Mutating a minibinder against a Rhodococcus serine recombinase

The starting design was a 72-residue minibinder with three helices, modelled against a serine recombinase from Rhodococcus. Helices 1 and 3 rested on a patch made mostly of target loops, while helix 2 stayed out of the interface. Nothing was measured in a lab: every structure and every effect on binding here was computed.

The target, possibly a single domain of the full protein: MNAATDRQWAVRDAVLRWLLANATEGYRSPILDADSIGETVGWAPSPLTRDEVADGSNHLYKGGYLTGVPIMGMGIPRPMLTVAGRRVARTGKSLRPESESATQNRLLKQLAEQ

The starting binder: DREEAERIAEKKEKHIAKMQAATDRKDKIREAKKALKYAKKALREARKLRDKPSIRFYRRMIRFLERYLRSQ

Computed backbone of the complex, before any changes:
């Protein structure tokens, strides 16, 4: 596990969360904008980039969490959450798959608390 | 007015999708010109709404389409 992979998952989560916030305010197909997303989610330390947002939108698109028109080099710049995307976003949980080790550790922790 | 902006954006996206799917150069140029027309309209609507993210995006899209058309 490395910092680049961690950041990619954080970007995917930030885009999804930002889209849910917009949809809740009635903006179902906002223009993805790195500055707006970064400001909304309190992004740090290095600024969220346009390319990272585009890559995150492509990942979400392939995963079935958003729909829209792909534009080469720009991802899905005006996306809309799918039913699955809205459902997952409402959980507040990261999209990142939990590793088998982390699942075992959580289970062991829960058993110790009995 | 937000509905008008969304309708214009959908038309721009329709023509971008057709441009990207086209295999014939004349078809690509035709669809690029239509996409540029609607991107310019979308920019005007974004300025009316003071929607800075949309303004930034449509300026970028217009530059991309104009660059493409000039290279043809």
């Amino acid at each position: 596990m490395n910092a680049a992979t961690d950041r990619q998952w954080a970007v995917r989560d930030a885009v999804l969360r930002w889209l849910l916030a917009n949809a809740t305010e009635g903006y179902r197909s906002p223009i993805l904008d790195a500055d707006s997303i970064g400001e909304t989610v309190g992004w740090a330390p290095s600024p969220l980039t346009r390319d990272e947002v585009a890559d995150g939108s492509n990942h979400l698109y392939k995963g079935g969490y958003l729909t829209g028109v792909p534009i080469m080099g720009m991802g899905i710049p005006r996306p809309m959450l799918t039913v699955a995307g809205r459902r997952v976003a409402r959980t507040g949980k990261s999209l990142r798959p939990e590793s088998e080790s982390a699942t075992q550790n959580r289970l062991l922790k829960q058993l110790a608390e009995q | 007015d937000r509905e008008e902006a969304e309708r214009i954006a959908e038309k721009k996206e329709k023509h971008i999708a057709k441009m990207q799917a086209a295999t014939d150069r004349k078809d690509k140029i035709r669809e690029a010109k239509k996409a540029l027309k609607y991107a310019k309209k979308a920019l005007r609507e974004a300025r009316k709404l003071r929607d800075k993210p949309s303004i930034r995006f449509y300026r970028r899209m217009i530059r991309f389409l104009e660059r493409y058309l000039r290279s043809q």

On binder helix 1, R2 lay against target Y27 and A9 against target R78. Binder E13 formed a salt bridge with that arginine and touched target V69, I16 rested on target I71, and Q20 hydrogen bonded to the target backbone at P70 and M72. On helix 3, P53 and R56 met target D33, F57 covered target I31 and P77, and M61 sat on target I71 and M74. Binder R60 lay along target M74 and R50, despite sharing the latter's positive charge. Each mutant was made from the best design so far, the parent, and compared with it.

R2P+E10D+R44Q in the binder was expected to lower affinity for the target. Proline gave up the contact with target Y27 and only grazed R28, while D10 gained a salt bridge to target R78. Position 44 stayed clear of the target. Losing the arginine's packing may have outweighed the new bridge, but the mutations were not separated. The starting design remained the parent.

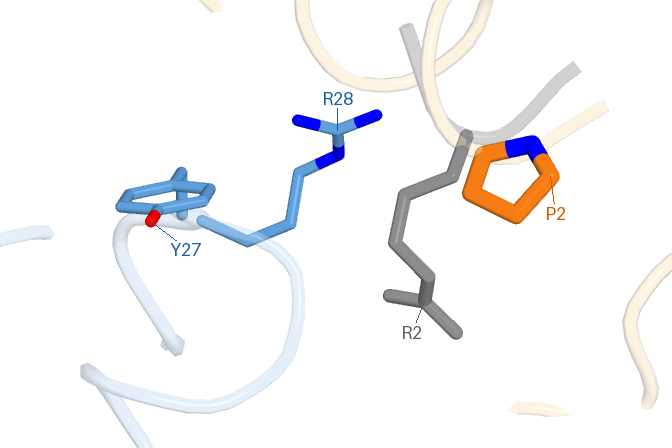
R2P beside target Y27 and R28, with the old side chain in gray, the new one in orange and target residues in blue. Each close-up shows one of several predicted models, with close polar atoms joined by dashes; some don't hold up in repeat predictions, and the text doesn't count them.

E10D+I16V+A46S was likely a better binder than the parent, by the model's prediction. E10 had only brushed target R78, whereas the shorter aspartate formed a salt bridge with it. V16 kept the contact with target I71, and position 46 on helix 2 had no lasting contact before or after. Binder R56 also picked up a bridge to target D35. Better charge pairing is a plausible reason, though E10D had also appeared in the previous, poorer mutant and cannot take the credit alone. This mutant became the parent.

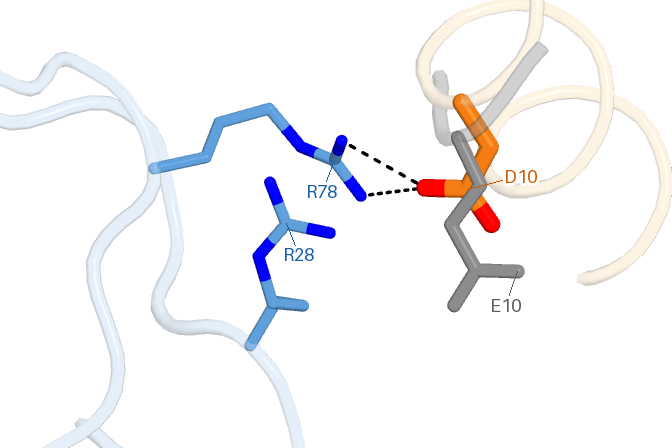
E10D with target R28 and R78.

S54R+R56K+M61V seemed to hurt predicted binding badly. R54 leaned more fully on target I31 than serine had, but brought a positive charge near target R78. K56 kept the bridge to target D33 and lost D35, and V61 reached target M74 but no longer I71. Binder E13 also lost its bridge to target R28, and binder F57 and F64 came off M74. Charge repulsion and thinner hydrophobic packing could both have contributed. The parent stayed.

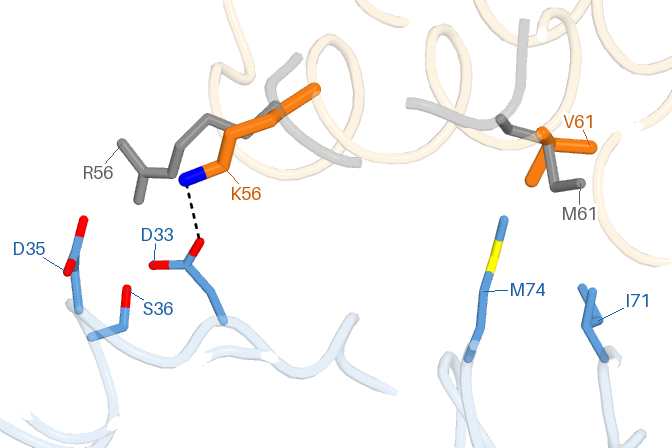
R56K and M61V with target D33, D35, S36, I71 and M74.

Q20W+M61V made the design bind the target far worse in the model. The mutant could not be placed reliably, so only the parent's contacts offer clues. Tryptophan probably could not reproduce the glutamine amide's hydrogen bonds to the target backbone at P70 and M72, and valine lacks the reach that let methionine span target I71 and M74. Both mutations were dropped.

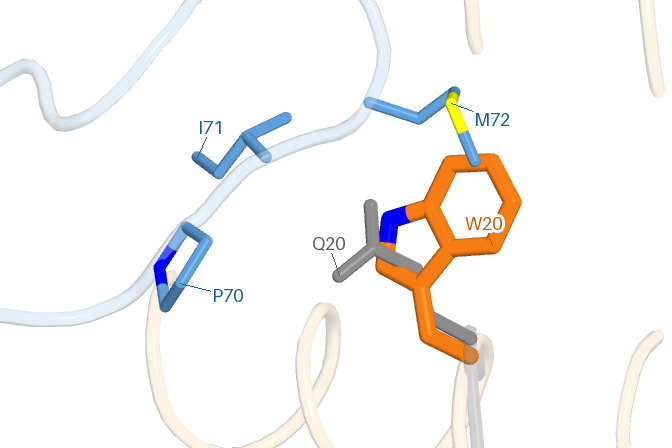
Q20W laid onto the parent's pose, near target P70, I71 and M72.

Versus the parent, E13R+P53Y was predicted to bind far worse, and no dependable complex emerged. E13 had bridged target R28 and R78, so an arginine there would presumably turn attraction into repulsion. Tyrosine also added bulk where the compact P53 had met target D33. Neither mutation was kept.

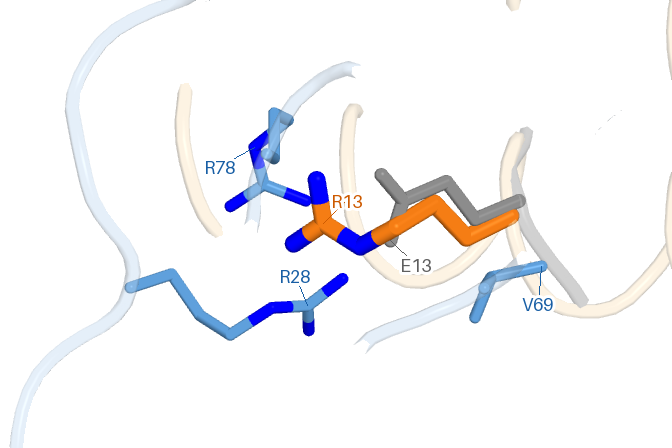
E13R overlaid on the parent's pose, with target R28, V69 and R78.

V16W+R60D was expected to lower affinity sharply. W16 still touched target I71, but D60 lost everything the arginine had offered: packing on target R50 and M74, a salt bridge to D51 and a hydrogen bond to the G73 backbone. Binder R2 and E6 gained contacts with target Y27 and R28 respectively, while E13 lost its bridge to R28 and Q20 lost its backbone hydrogen bonds. That pattern suggests the binder had shifted, perhaps to make room for tryptophan. The parent stood.

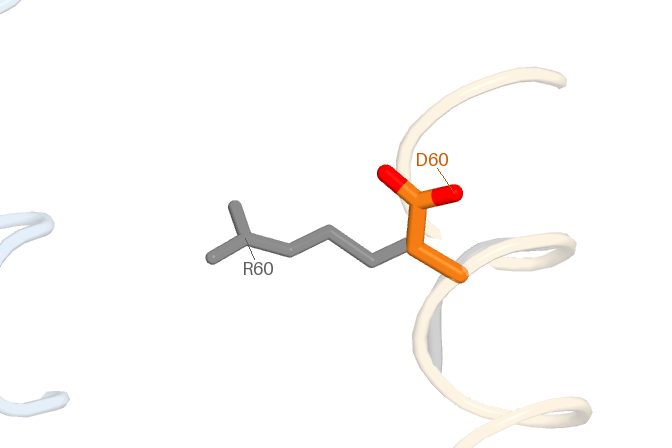
R60D with the parent laid onto the mutant's pose and no target residue near enough to draw.

R56H+R60T was likely a much poorer binder than the parent, according to the model, and its placement was uncertain. Histidine is shorter than arginine and mostly neutral, making it a weak partner for target D33 and D35. Threonine probably could not reach target D51 or G73 as R60 had. The pair was discarded.

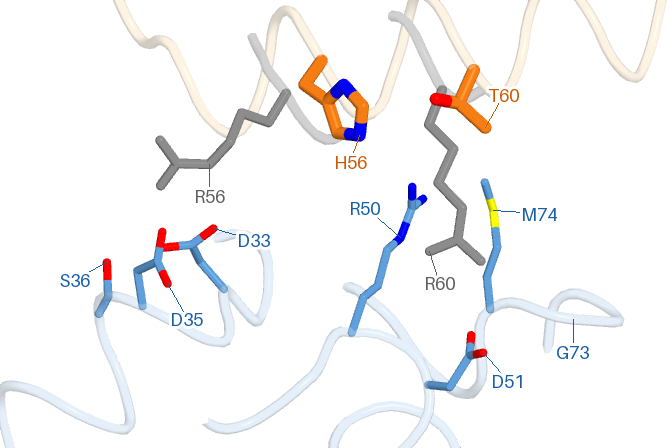
R56H and R60T among target residues including D33, D35, R50, D51 and M74.

E3Q+K26R seemed binding-neutral in the prediction. Neither position 3 on helix 1 nor position 26 on helix 2 held a steady contact with the target, before or after, which fits the lack of effect. The parent was retained.

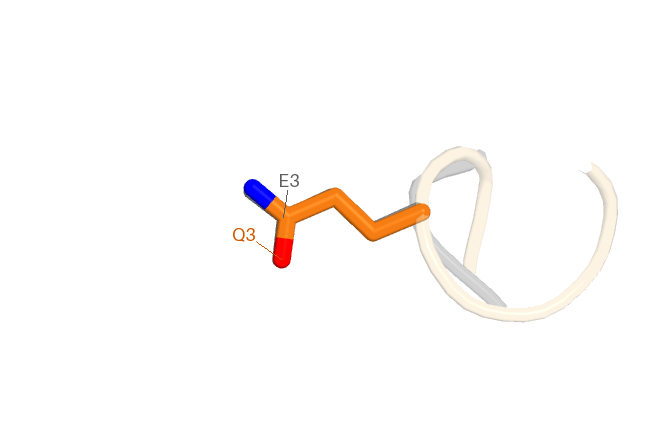
E3Q, with no target residue close enough to show.

F57V+R60E made the modelled binding far worse, leaving no trustworthy pose. The F57 ring had covered target I31, M74 and P77, a hydrophobic surface probably too broad for valine. Glutamate at 60 might look like a good partner for target R50, but it would also face the negative D51 and give up arginine's hydrogen bond to the G73 backbone. The mutant was set aside.

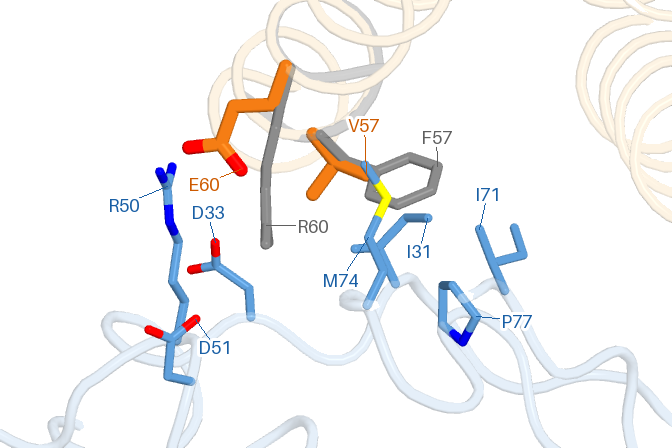
F57V and R60E on the parent's pose, with target residues including I31, R50, D51, M74 and P77.

Against the parent, M61R+F64Y was computed to bind much more weakly, and the model settled on no clear arrangement. M61 had rested on target I71 and M74, with F64 also against M74. Putting a charge and a hydroxyl group into this greasy cluster probably made it costlier to bury. The parent was unchanged.

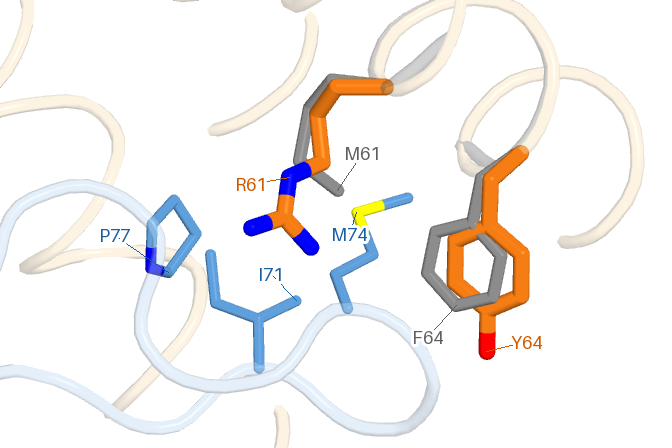
M61R and F64Y laid onto the parent's pose, with target I71, M74 and P77.

P53H+R60M+F64L was expected to cut affinity by a large margin. With no reliable pose, the explanation again rests on the old contacts. Methionine could mimic the nonpolar stem of R60 but not its polar links to target D51 and G73. Leucine offered target M74 less surface than phenylalanine, and histidine replaced the proline that had touched target D33. None was carried forward.

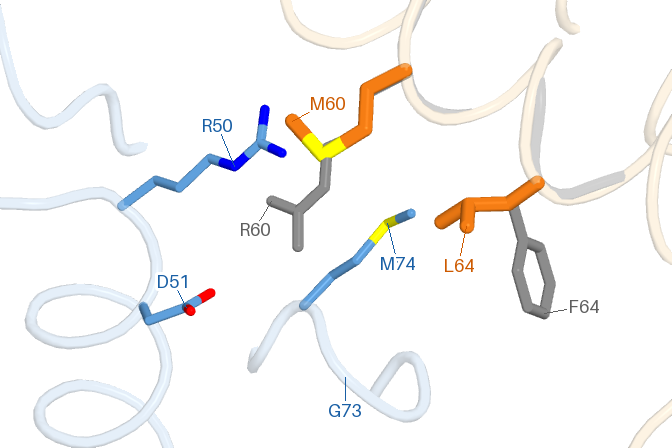
R60M and F64L overlaid on the parent's pose, with target R50, D51, G73 and M74.

A9I+Q20M was predicted to be a far poorer binder than the parent and could not be positioned with confidence. Methionine is close to glutamine in size but cannot donate hydrogen bonds to the target backbone at P70 and M72. The branched isoleucine may also have crowded target R78, where alanine had fitted. The parent stayed.

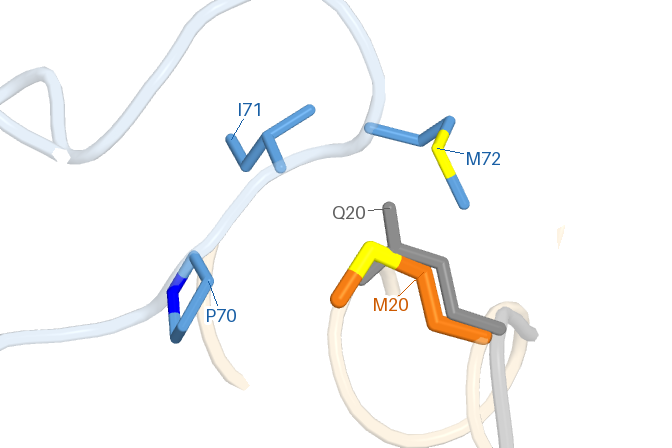
Q20M on the parent's pose, beside target P70, I71 and M72.

A32G+R56K seemed to help predicted binding. K56 bridged target D33 and D35 just as arginine had, and position 32 on helix 2 had no steady target contact in either form. The contacts do not explain the gain. The result did show that lysine could work at 56, hinting that the trouble with S54R+R56K+M61V involved its other mutations. This mutant became the parent, and in it binder R60 no longer bridged target D51.

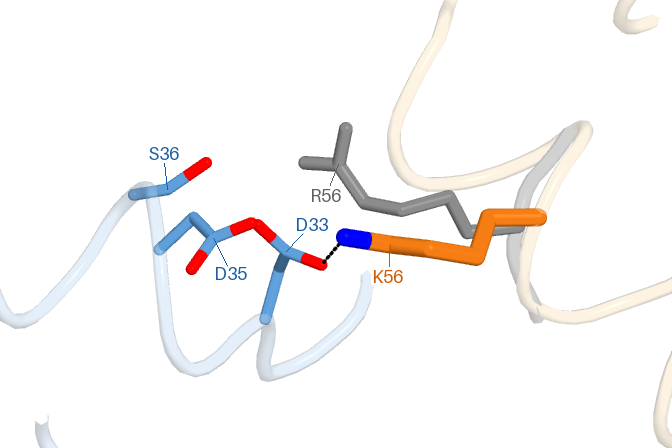
R56K with target D33, D35 and S36.

D10N+E13K+F64K made the new parent bind far worse in the model, with no credible complex. Neutralizing D10 and reversing the charge of E13 removed the acidic partners of target R78 and, in E13's case, R28. Lysine at 64 also put a charge where a ring had met target M74. Any of these could have done damage, and all were dropped.

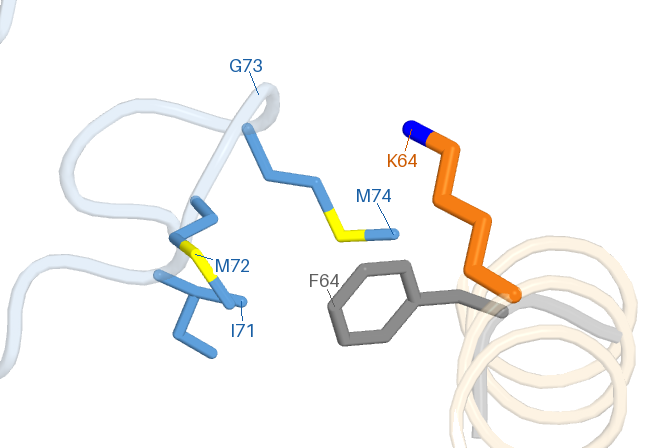
F64K laid onto the parent's pose, near target I71, M72, G73 and M74.

Versus the parent, Q20L+F57Y+R60M was predicted to bind far worse, and its pose was unresolved. Leucine and methionine removed the side chains that had hydrogen bonded to the target backbone at P70, M72 and G73. Tyrosine added a hydroxyl near the nonpolar target I31, M74 and P77. Losing hold of the loop's backbone is a reasonable, if unproven, explanation. The parent was kept.

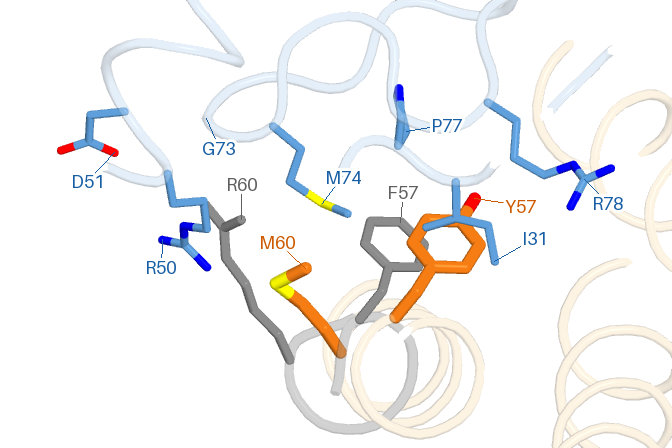
F57Y and R60M with target residues including I31, R50, G73, M74 and P77.

A9W+E13W+R60E was expected to lower affinity greatly, and gave no convincing placement. The tryptophans probably crowded target R78, and W13 could not replace the salt bridges to target R28 and R78. Glutamate at 60 again removed the donor for the target G73 backbone. The mutant went no further.

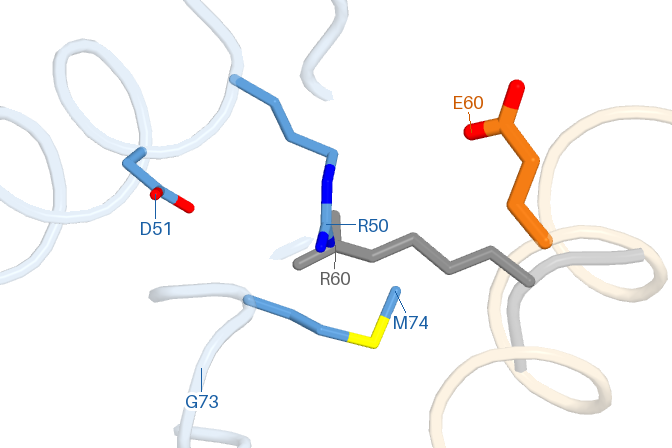
R60E with target R50, D51, G73 and M74.

E13I+R60E was likely a much poorer binder than the parent, as computed, and its position on the target was unclear. Isoleucine might still touch target V69 but could not pair with R28 or R78. As before, offering target R50 an opposite charge at position 60 brought no rescue. The parent remained.

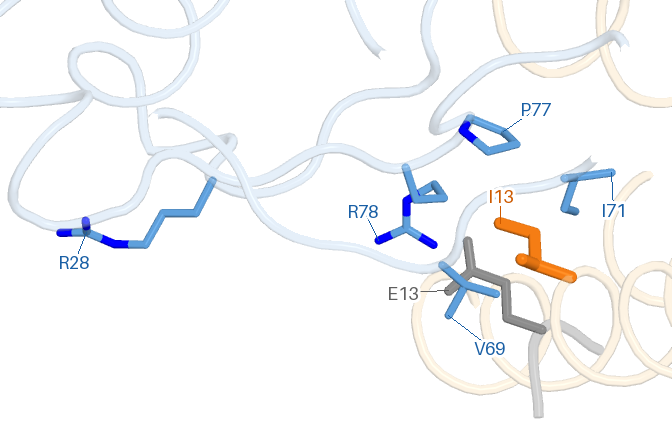
E13I with target R28, V69, I71, P77 and R78.

The best design overall carried E10D+I16V+A32G+A46S+R56K. It was predicted to bind better than the starting design, and its modelled interface was a confident one.

The final binder: DREEAERIADKKEKHVAKMQAATDRKDKIREGKKALKYAKKALRESRKLRDKPSIKFYRRMIRFLERYLRSQ

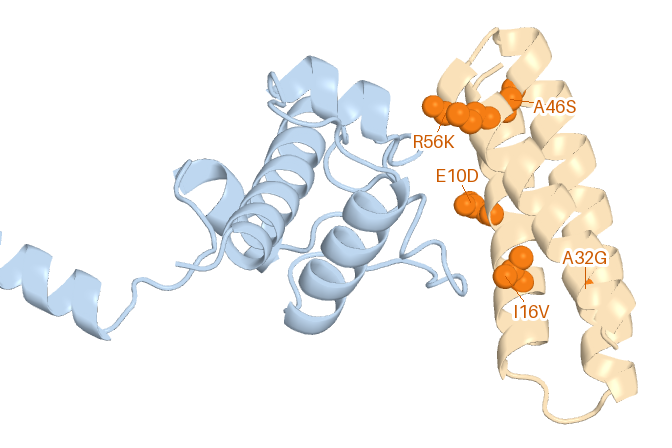
The final complex, with the target in pale blue, the binder in pale orange and the side chains that differ from the start as orange spheres.

The predictions favored a binder that matched the target's charges on either side of a hydrophobic loop. On helix 1, that meant acidic side chains, with D10 facing target R78 and E13 facing R28 and R78, next to a small A9. On helix 3, it meant a long positive side chain at 56 for target D33 and D35, lysine in the best design, with the compact P53 nearby. Between them, nonpolar V16, F57, M61 and F64 covered target I31, I71, M74 and P77. Binder Q20 and R60 supplied hydrogen bonds to the loop's backbone, and every mutant that replaced either fared far worse, even though R60 sat close to the like-charged target R50.

Because the mutations always came in groups, the case for each position is an inference. Taken together, the predictions argued against removing or reversing the charge at 13, adding bulk at 9, 16 or 53, placing a positive charge near target R78, shrinking the hydrophobic side chains of helix 3 or making them polar, and giving up the hydrogen bond donors at 20 and 60.